The binder covers one face of a CUB domain from human cubilin: a patch of β-strands and adjoining loops, with nonpolar side chains, exposed backbone near the start of the chain, and a pair of arginines.

Target sequence: CGGIFQAPSGEIHSPNYPSPYRSNTDCSWVIRVDRNHRVLLNFTDFDLEPQDSCIMAYDGLSSTMSRLARTCGREQLANPIVSSGNSLFLRFQSGPSRQNRGFRAQFRQA

Starting binder, 82 residues: NRLRFKNSEEALEYIKKEMPFLSEKTLEAMRKQMRKADASGESRQYIIAAAAGAAEMLLDGEISEEEFDEILRELMKIQRRL

Here is the predicted structure of the unmutated complex.
Amino acid sequence: CGGIFQAPSGEIHSPNYPSPYRSNTDCSWVIRVDRNHRVLLNFTDFDLEPQDSCIMAYDGLSSTMSRLARTCGREQLANPIVSSGNSLFLRFQSGPSRQNRGFRAQFRQA
Amino acid sequence: NRLRFKNSEEALEYIKKEMPFLSEKTLEAMRKQMRKADASGESRQYIIAAAAGAAEMLLDGEISEEEFDEILRELMKIQRRL
Repeated sequence: CGGIFQAPSGEIHSPNYPSPYRSNTDCSWVIRVDRNHRVLLNFTDFDLEPQDSCIMAYDGLSSTMSRLARTCGREQLANPIVSSGNSLFLRFQSGPSRQNRGFRAQFRQA
Repeated sequence: NRLRFKNSEEALEYIKKEMPFLSEKTLEAMRKQMRKADASGESRQYIIAAAAGAAEMLLDGEISEEEFDEILRELMKIQRRL
């Protein structure tokens, strides 16, 4: 699960989406668009088990960068999430739940 | 059929073969990150870890933006084979 997405736009989703995501997974996405542009990430579907599964977005190429957003199923994410440069790193960690469909998101350069 | 890696060492050797231009410093940065993925055993995780190692090199100023983008293009090619 996860992957490298080097393109001006694309779609990402949790594993098995729209079927329920597997328990105890840890997926990462590296999103990189053309230089002199930003990454706009927009979640179009969101169904995570509260306090059990989390999505984190970071402003750059890894989880060591500034965190732009974090949710564990309770709060709506602010849409869109916007990077300061041409890269955005997304991480999804699931707990023991097996019944939620996960998420679907679209990115584009801006 | 599809490409599979048994462990981080096999993945790194494959990457080294596909990208002979990588410096020893870049390869070591990749190795460090890829060892963390051995617990999962998923081949895609080694590719993501390699990108993280290259990203460290970019942030440290050891490789250029152009070299980093080339590394990502090559990693995406490998990713499609998984």

Two binder helices form the interface. Helix 3 runs from the target's Cys1, Gly2 and Gly3 past Ile4 to Leu61 and Met65. Helix 4 lies over the target's Ile4 and Gln6 and offers acidic side chains to its Arg32 and Arg35. All structures and binding effects here come from a computer model, not from measurement. Each mutant is compared with the baseline, the best design so far.

## Mutant 1: S40A+D69E+M76Q+Q79L

S40A+D69E+M76Q+Q79L scores below the starting design. Lengthening binder Asp69 to glutamate costs its salt bridge to target Arg32. Binder Gln76 trades methionine's packing on target Ile4 and Gln6 for a hydrogen bond to the Ile4 backbone, while Leu79 in the binder gives up such a bond. Binder position 40 has no stable contact. Any of the losses could contribute, and the swaps are dropped.

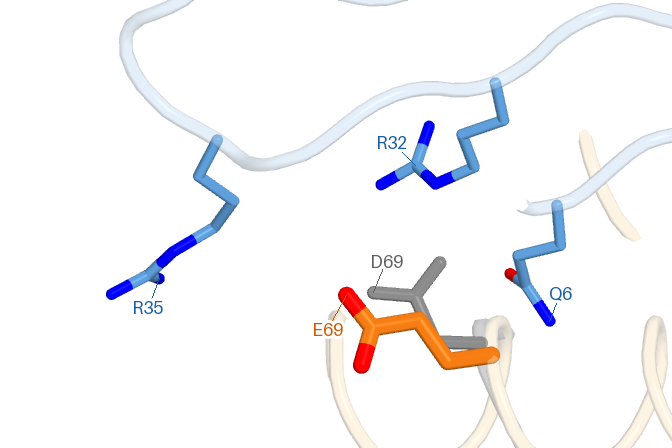
D69E beside target Gln6, Arg32 and Arg35, with the old side chain gray, the new one orange and target residues blue. Only one of the repeated predictions is pictured each time, with dashes for its possible hydrogen bonds; a bond that most other predictions lack is treated as absent in the text.

## Mutant 2: Q45R+L59F

Q45R+L59F leaves predicted affinity about the same. Binder Gln45 hydrogen-bonds to the backbone of target Cys1, whereas the longer arginine rests against target Asp26 and bonds to its backbone. Binder Phe59 loses leucine's contact with target Met65. A gain and a loss may cancel, or both may be small. The baseline stands.

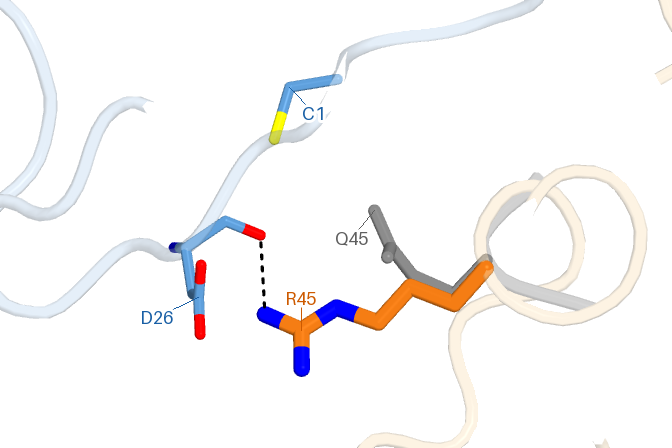
Q45R with target Cys1 and Asp26.

## Mutant 3: R44L+Q79M

R44L+Q79M scores level with the baseline and is not kept. Binder position 44 moves its contact from target Gly2 and Gly3 to Cys1. Binder Met79 still covers target Gly3 and Ile4 but lacks glutamine's hydrogen bond to the Ile4 backbone. Nonpolar contact seems an adequate substitute in this pairing.

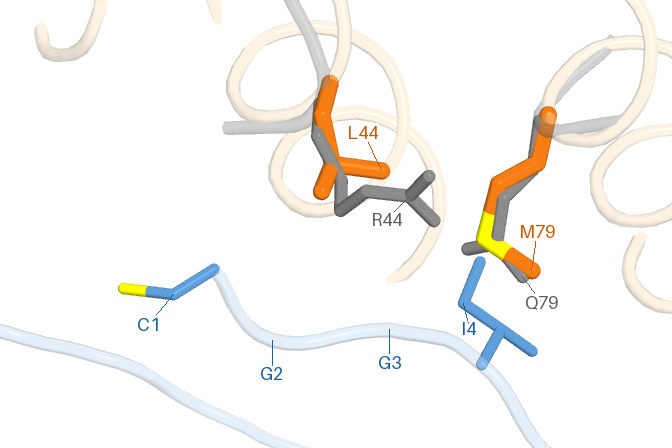
R44L and Q79M along target Cys1, Gly2, Gly3 and Ile4.

## Mutant 4: E70R

E70R is predicted to impair binding and is set aside. Neither side chain at binder position 70 holds a contact with the target, and the only other difference is that binder Met76 now touches target Phe5. The contacts do not explain the decline.

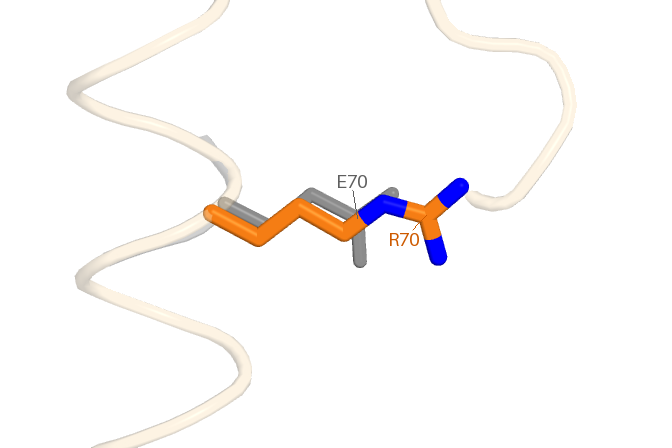
E70R, with no target residue near enough to draw.

## Mutant 5: Q45K+D69E+M76Q+Q79L

With Q45K+D69E+M76Q+Q79L, predicted affinity is essentially unchanged, so the baseline stays. Binder Lys45 bonds to the backbone of target Asp26 instead of Cys1. Binder Glu69 again loses target Arg32, but now pairs with Arg35. This salt bridge or the lysine may offset the swaps shared with mutant 1, although the two mutants also differ at binder position 40.

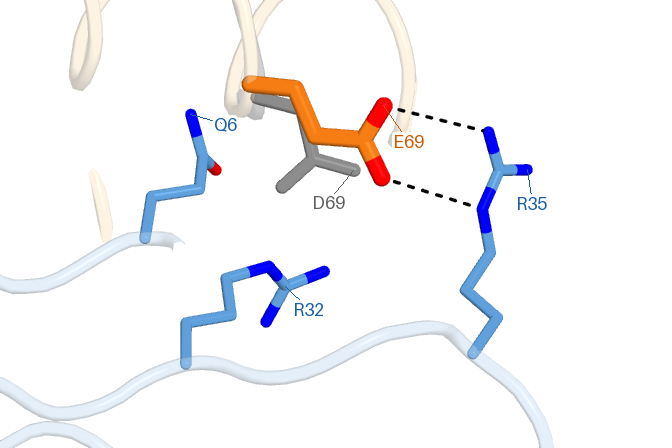
D69E in this mutant, with target Gln6, Arg32 and Arg35.

## Mutant 6: Q45Y+M76Q

Q45Y+M76Q scores far below the baseline. Binder Tyr45 leaves target Cys1 to lie against Asp26 and bond to its backbone. Binder Gln76 stays on target Ile4 and Gln6 and adds a backbone hydrogen bond, while binder Gln79 loses its packing against Ile4. A polar amide may be a poor cover for isoleucine, but the bulky tyrosine could also be responsible. Neither is kept.

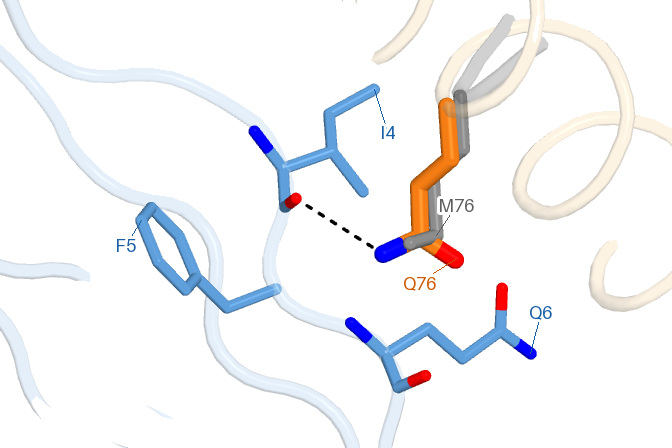
M76Q near target Ile4, Phe5 and Gln6.

## Mutant 7: A39P+Q45R

A39P+Q45R is predicted to improve binding and becomes the baseline. Binder Arg45 again exchanges the bond to target Cys1 for packing and a backbone hydrogen bond at Asp26, an acidic neighbor suited to a positive side chain. Binder Pro39, like the alanine before it, has no lasting target contact, though it may stiffen its loop. Since Q45R brings no net gain alongside L59F, the credit belongs to the pair.

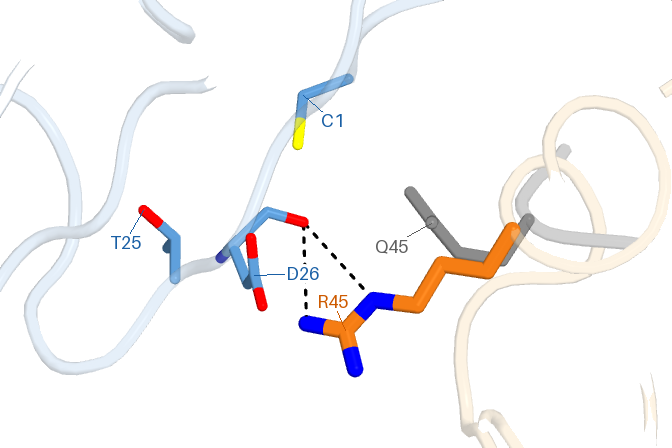
Q45R with target Cys1, Thr25 and Asp26.

## Mutant 8: A55Y

A55Y scores slightly above the baseline and is carried forward. Alanine at this site on binder helix 3 reaches only target Leu61, while the tyrosine ring spreads across Gly60, Leu61 and Met65. Covering more of this nonpolar loop plausibly supplies the gain, perhaps tempered by the loss of a hydrogen bond from binder Glu42 to the backbone of target Cys1.

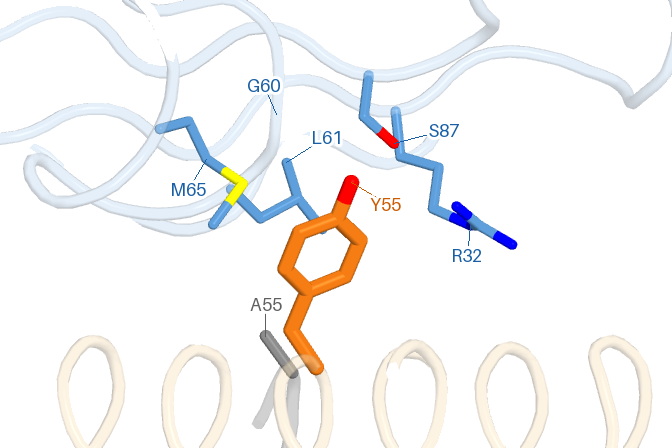
A55Y among target Arg32, Gly60, Leu61, Met65 and Ser87.

## Mutant 9: Y55A+M76Q

Predicted affinity is lower for Y55A+M76Q, and the baseline holds. Without its ring, binder position 55 loses target Gly60 and Met65. Binder Gln76 keeps methionine's contacts with target Ile4 and Gln6 and bonds to the Ile4 backbone. Because the tyrosine alone brings only a slight gain, this clearer decline suggests that glutamine carries a cost too.

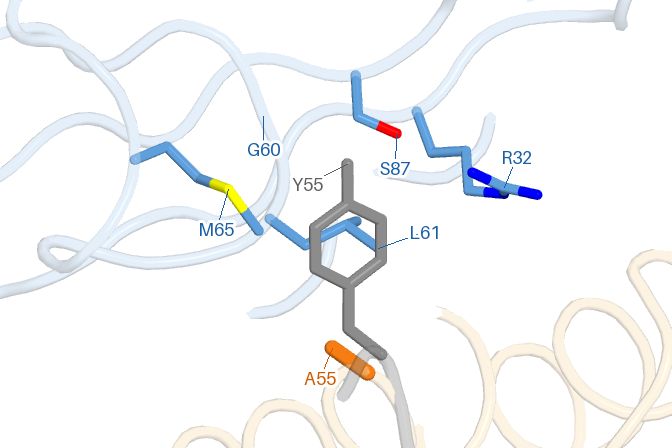
Y55A opposite target Gly60, Leu61 and Met65.

## Mutant 10: L72H+M76I

L72H+M76I is predicted to impair binding severely and is discarded. Both helix 4 positions keep their partners: target Ile4, Gln6 and Arg32 for the histidine, and Ile4 and Gln6 for the isoleucine. Elsewhere, binder Arg44 leaves target Gly2 and Gly3, and binder Tyr55 leaves target Gly60. A polar ring and a β-branched side chain may fit less well even while touching the same residues, but their effects cannot be separated.

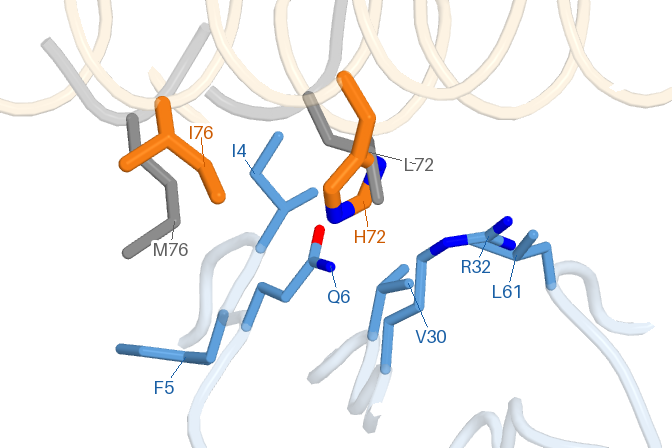
L72H and M76I with target residues including Ile4, Gln6 and Arg32.

## Mutant 11: M19A+R44M+Y55A+Q79L

M19A+R44M+Y55A+Q79L scores far below the baseline. Binder Ala55 gives up target Gly60 and Met65, binder Leu79 cannot bond to the target's Ile4 backbone, and binder Met44 shifts from target Gly2 and Gly3 to Cys1 and Gly2. The bond from binder Arg45 to target Asp26 also disappears. These losses may add up, and M19A, with no stable target contact, could affect the binder's own fold. None is retained.

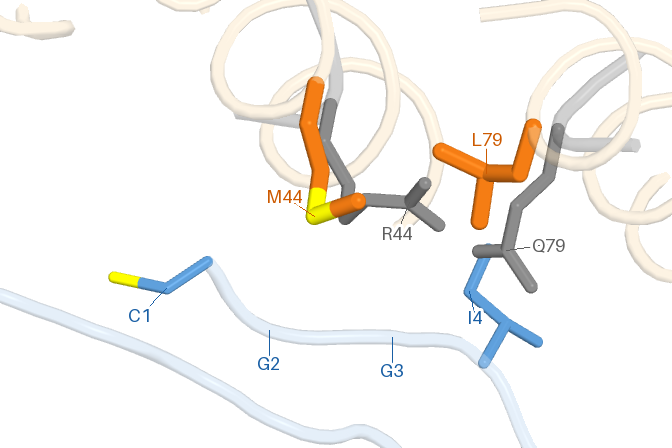
R44M and Q79L beside target Cys1, Gly2, Gly3 and Ile4.

## Mutant 12: M19I+A52V+L59F+E70R

For M19I+A52V+L59F+E70R, predicted affinity is slightly higher, and all four swaps enter the baseline. Binder Val52 grazes target Phe89 as well as Leu61 and Ser62, which alanine already brushes. Binder Phe59 keeps leucine's contact with target Met65, and binder Ala51 settles against target Ile4. Binder positions 19 and 70 stay off the interface. Helix 3 may fit a little more snugly, but no single swap can claim the gain, particularly E70R, which scores lower on its own.

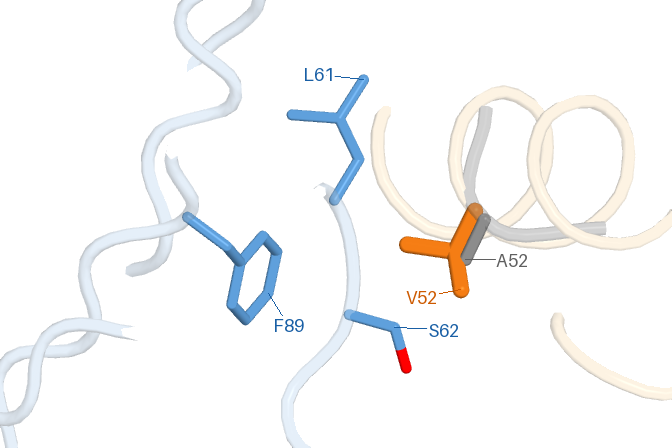
A52V near target Leu61, Ser62 and Phe89.

## Mutant 13: A51Q

A51Q scores far below the baseline and is rejected. Binder Ala51 sits directly against target Ile4, and with glutamine there the binder cannot be placed reliably, so the new contacts are unknown. A likely reading is that the space admits a methyl group but not a longer, polar side chain.

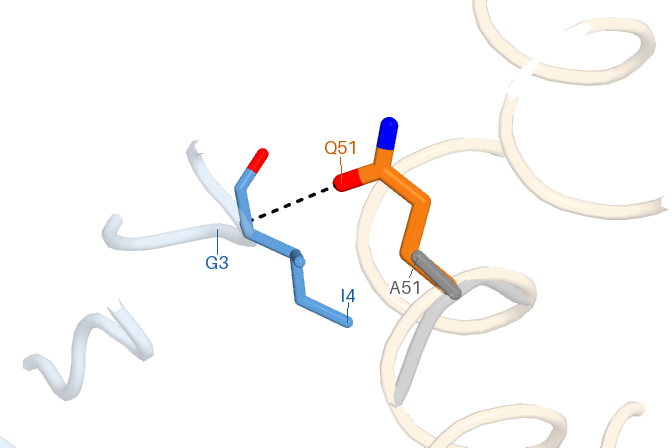
A51Q near target Gly3 and Ile4, with the old binder superimposed on the new pose.

## Mutant 14: F68W

Predicted affinity is much lower with F68W, so phenylalanine stays. Either ring at binder position 68 lies against target Arg32 and Leu61. With tryptophan, however, binder Tyr55 loses target Gly60 and Met65, and binder Phe59 also loses Met65. The larger indole on helix 4 appears to disturb how neighboring helix 3 meets this loop.

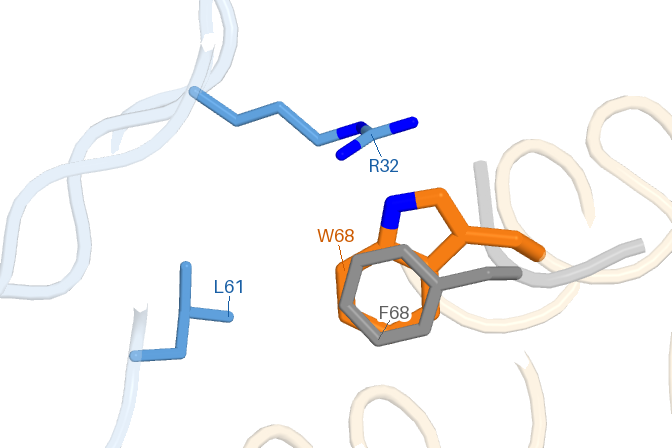
F68W against target Arg32 and Leu61.

## Mutant 15: Y55A+F59R+D60R+Q79A

Y55A+F59R+D60R+Q79A scores about even with the baseline and is not adopted. Binder Ala55 retains only target Leu61, binder Arg59 merely skims target Met65, and binder Ala79 loses glutamine's contacts with target Gly3 and Ile4. Binder position 60 has no stable contact either way. These losses do not explain the even result, which suggests that the contacts are dispensable in at least this combination.

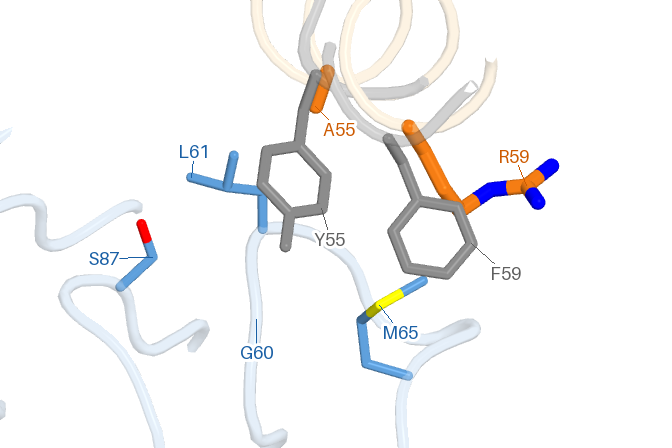
Y55A and F59R with target Gly60, Leu61, Met65 and Ser87.

## Mutant 16: E66D

E66D is predicted to leave binding much as it is. The shorter acid at binder position 66 preserves the salt bridge to target Arg35, which also gains binder Asp69 as a partner. A flexible arginine on a loop can probably adjust to either length. The baseline keeps glutamate.

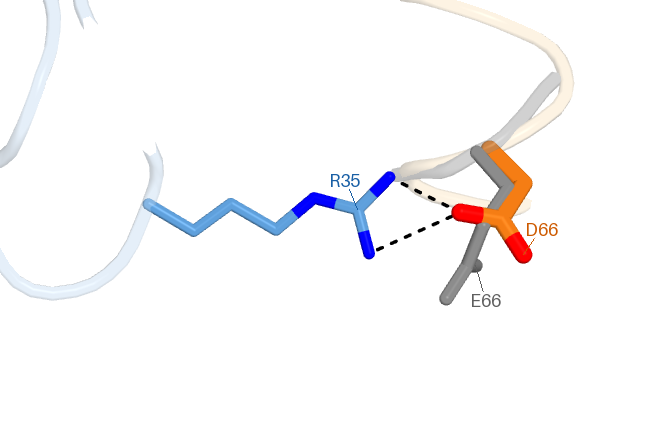
E66D with target Arg35.

## Mutant 17: L58G

L58G scores below the baseline. Binder Leu58 only brushes target Arg32, and glycine makes no stable contact. Elsewhere, binder Asp69 and Arg73 lose their backbone hydrogen bonds to target Gln6, and binder Glu65 leaves target Arg35. Glycine tends to destabilize helices, so the cost may be indirect, with a looser helix 3 giving helix 4 less support.

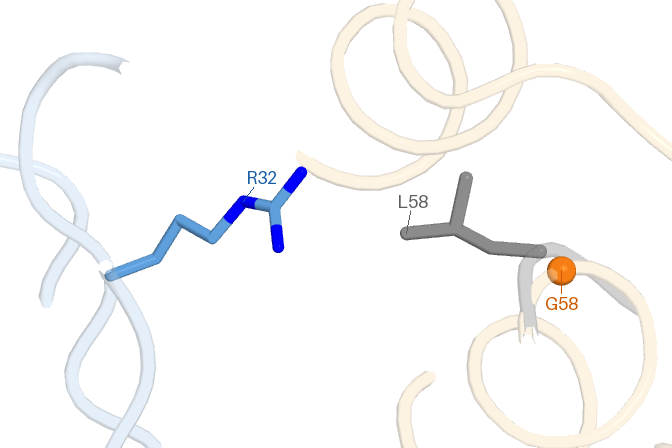
L58G near target Arg32.

## The resulting design

The best design is mutant 12, which scores far above the start and carries M19I+A39P+Q45R+A52V+A55Y+L59F+E70R.

Final binder: NRLRFKNSEEALEYIKKEIPFLSEKTLEAMRKQMRKADPSGESRRYIIAAAVGAYEMLFDGEISEEEFDRILRELMKIQRRL

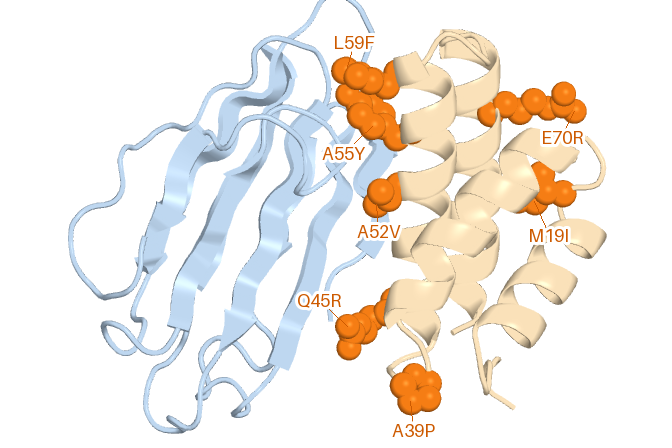
The final complex, with the target pale blue, the binder pale orange and side chains that differ from the start as orange spheres.

## What this target wants

The predictions favor a closely fitted nonpolar center. Binder Ile48 lies on target Gly3 and Ser28; binder Ala51, Leu75 and Met76 surround target Ile4; and binder Phe68 and Leu72 together cover target Gln6, Arg32 and Leu61. Single swaps argue for keeping alanine at 51 and phenylalanine at 68. The case for leucine at 72 and methionine at 76 rests on combined swaps.

Beside this center, the favored designs meet the target's arginines with acids: binder Glu65 and Asp69 for Arg32, and either glutamate or aspartate at binder position 66 for Arg35.

The edges appear more tolerant. Tyrosine at binder position 55 adds a small predicted gain over the target's Leu61 loop, and binder positions 44, 59 and 79 accept other side chains in some combinations. Binder Pro39 and Arg45 are favored together, although the arginine's contact with target Asp26 is not a steady feature of the final model.

The predictions disfavor a long polar side chain at binder position 51, a larger ring at 68, glycine at 58, and histidine at 72 paired with isoleucine at 76. No mutant with Gln76 scores above its baseline despite the added hydrogen bond, which suggests that a good nonpolar fit around target Ile4 is worth more than another polar contact.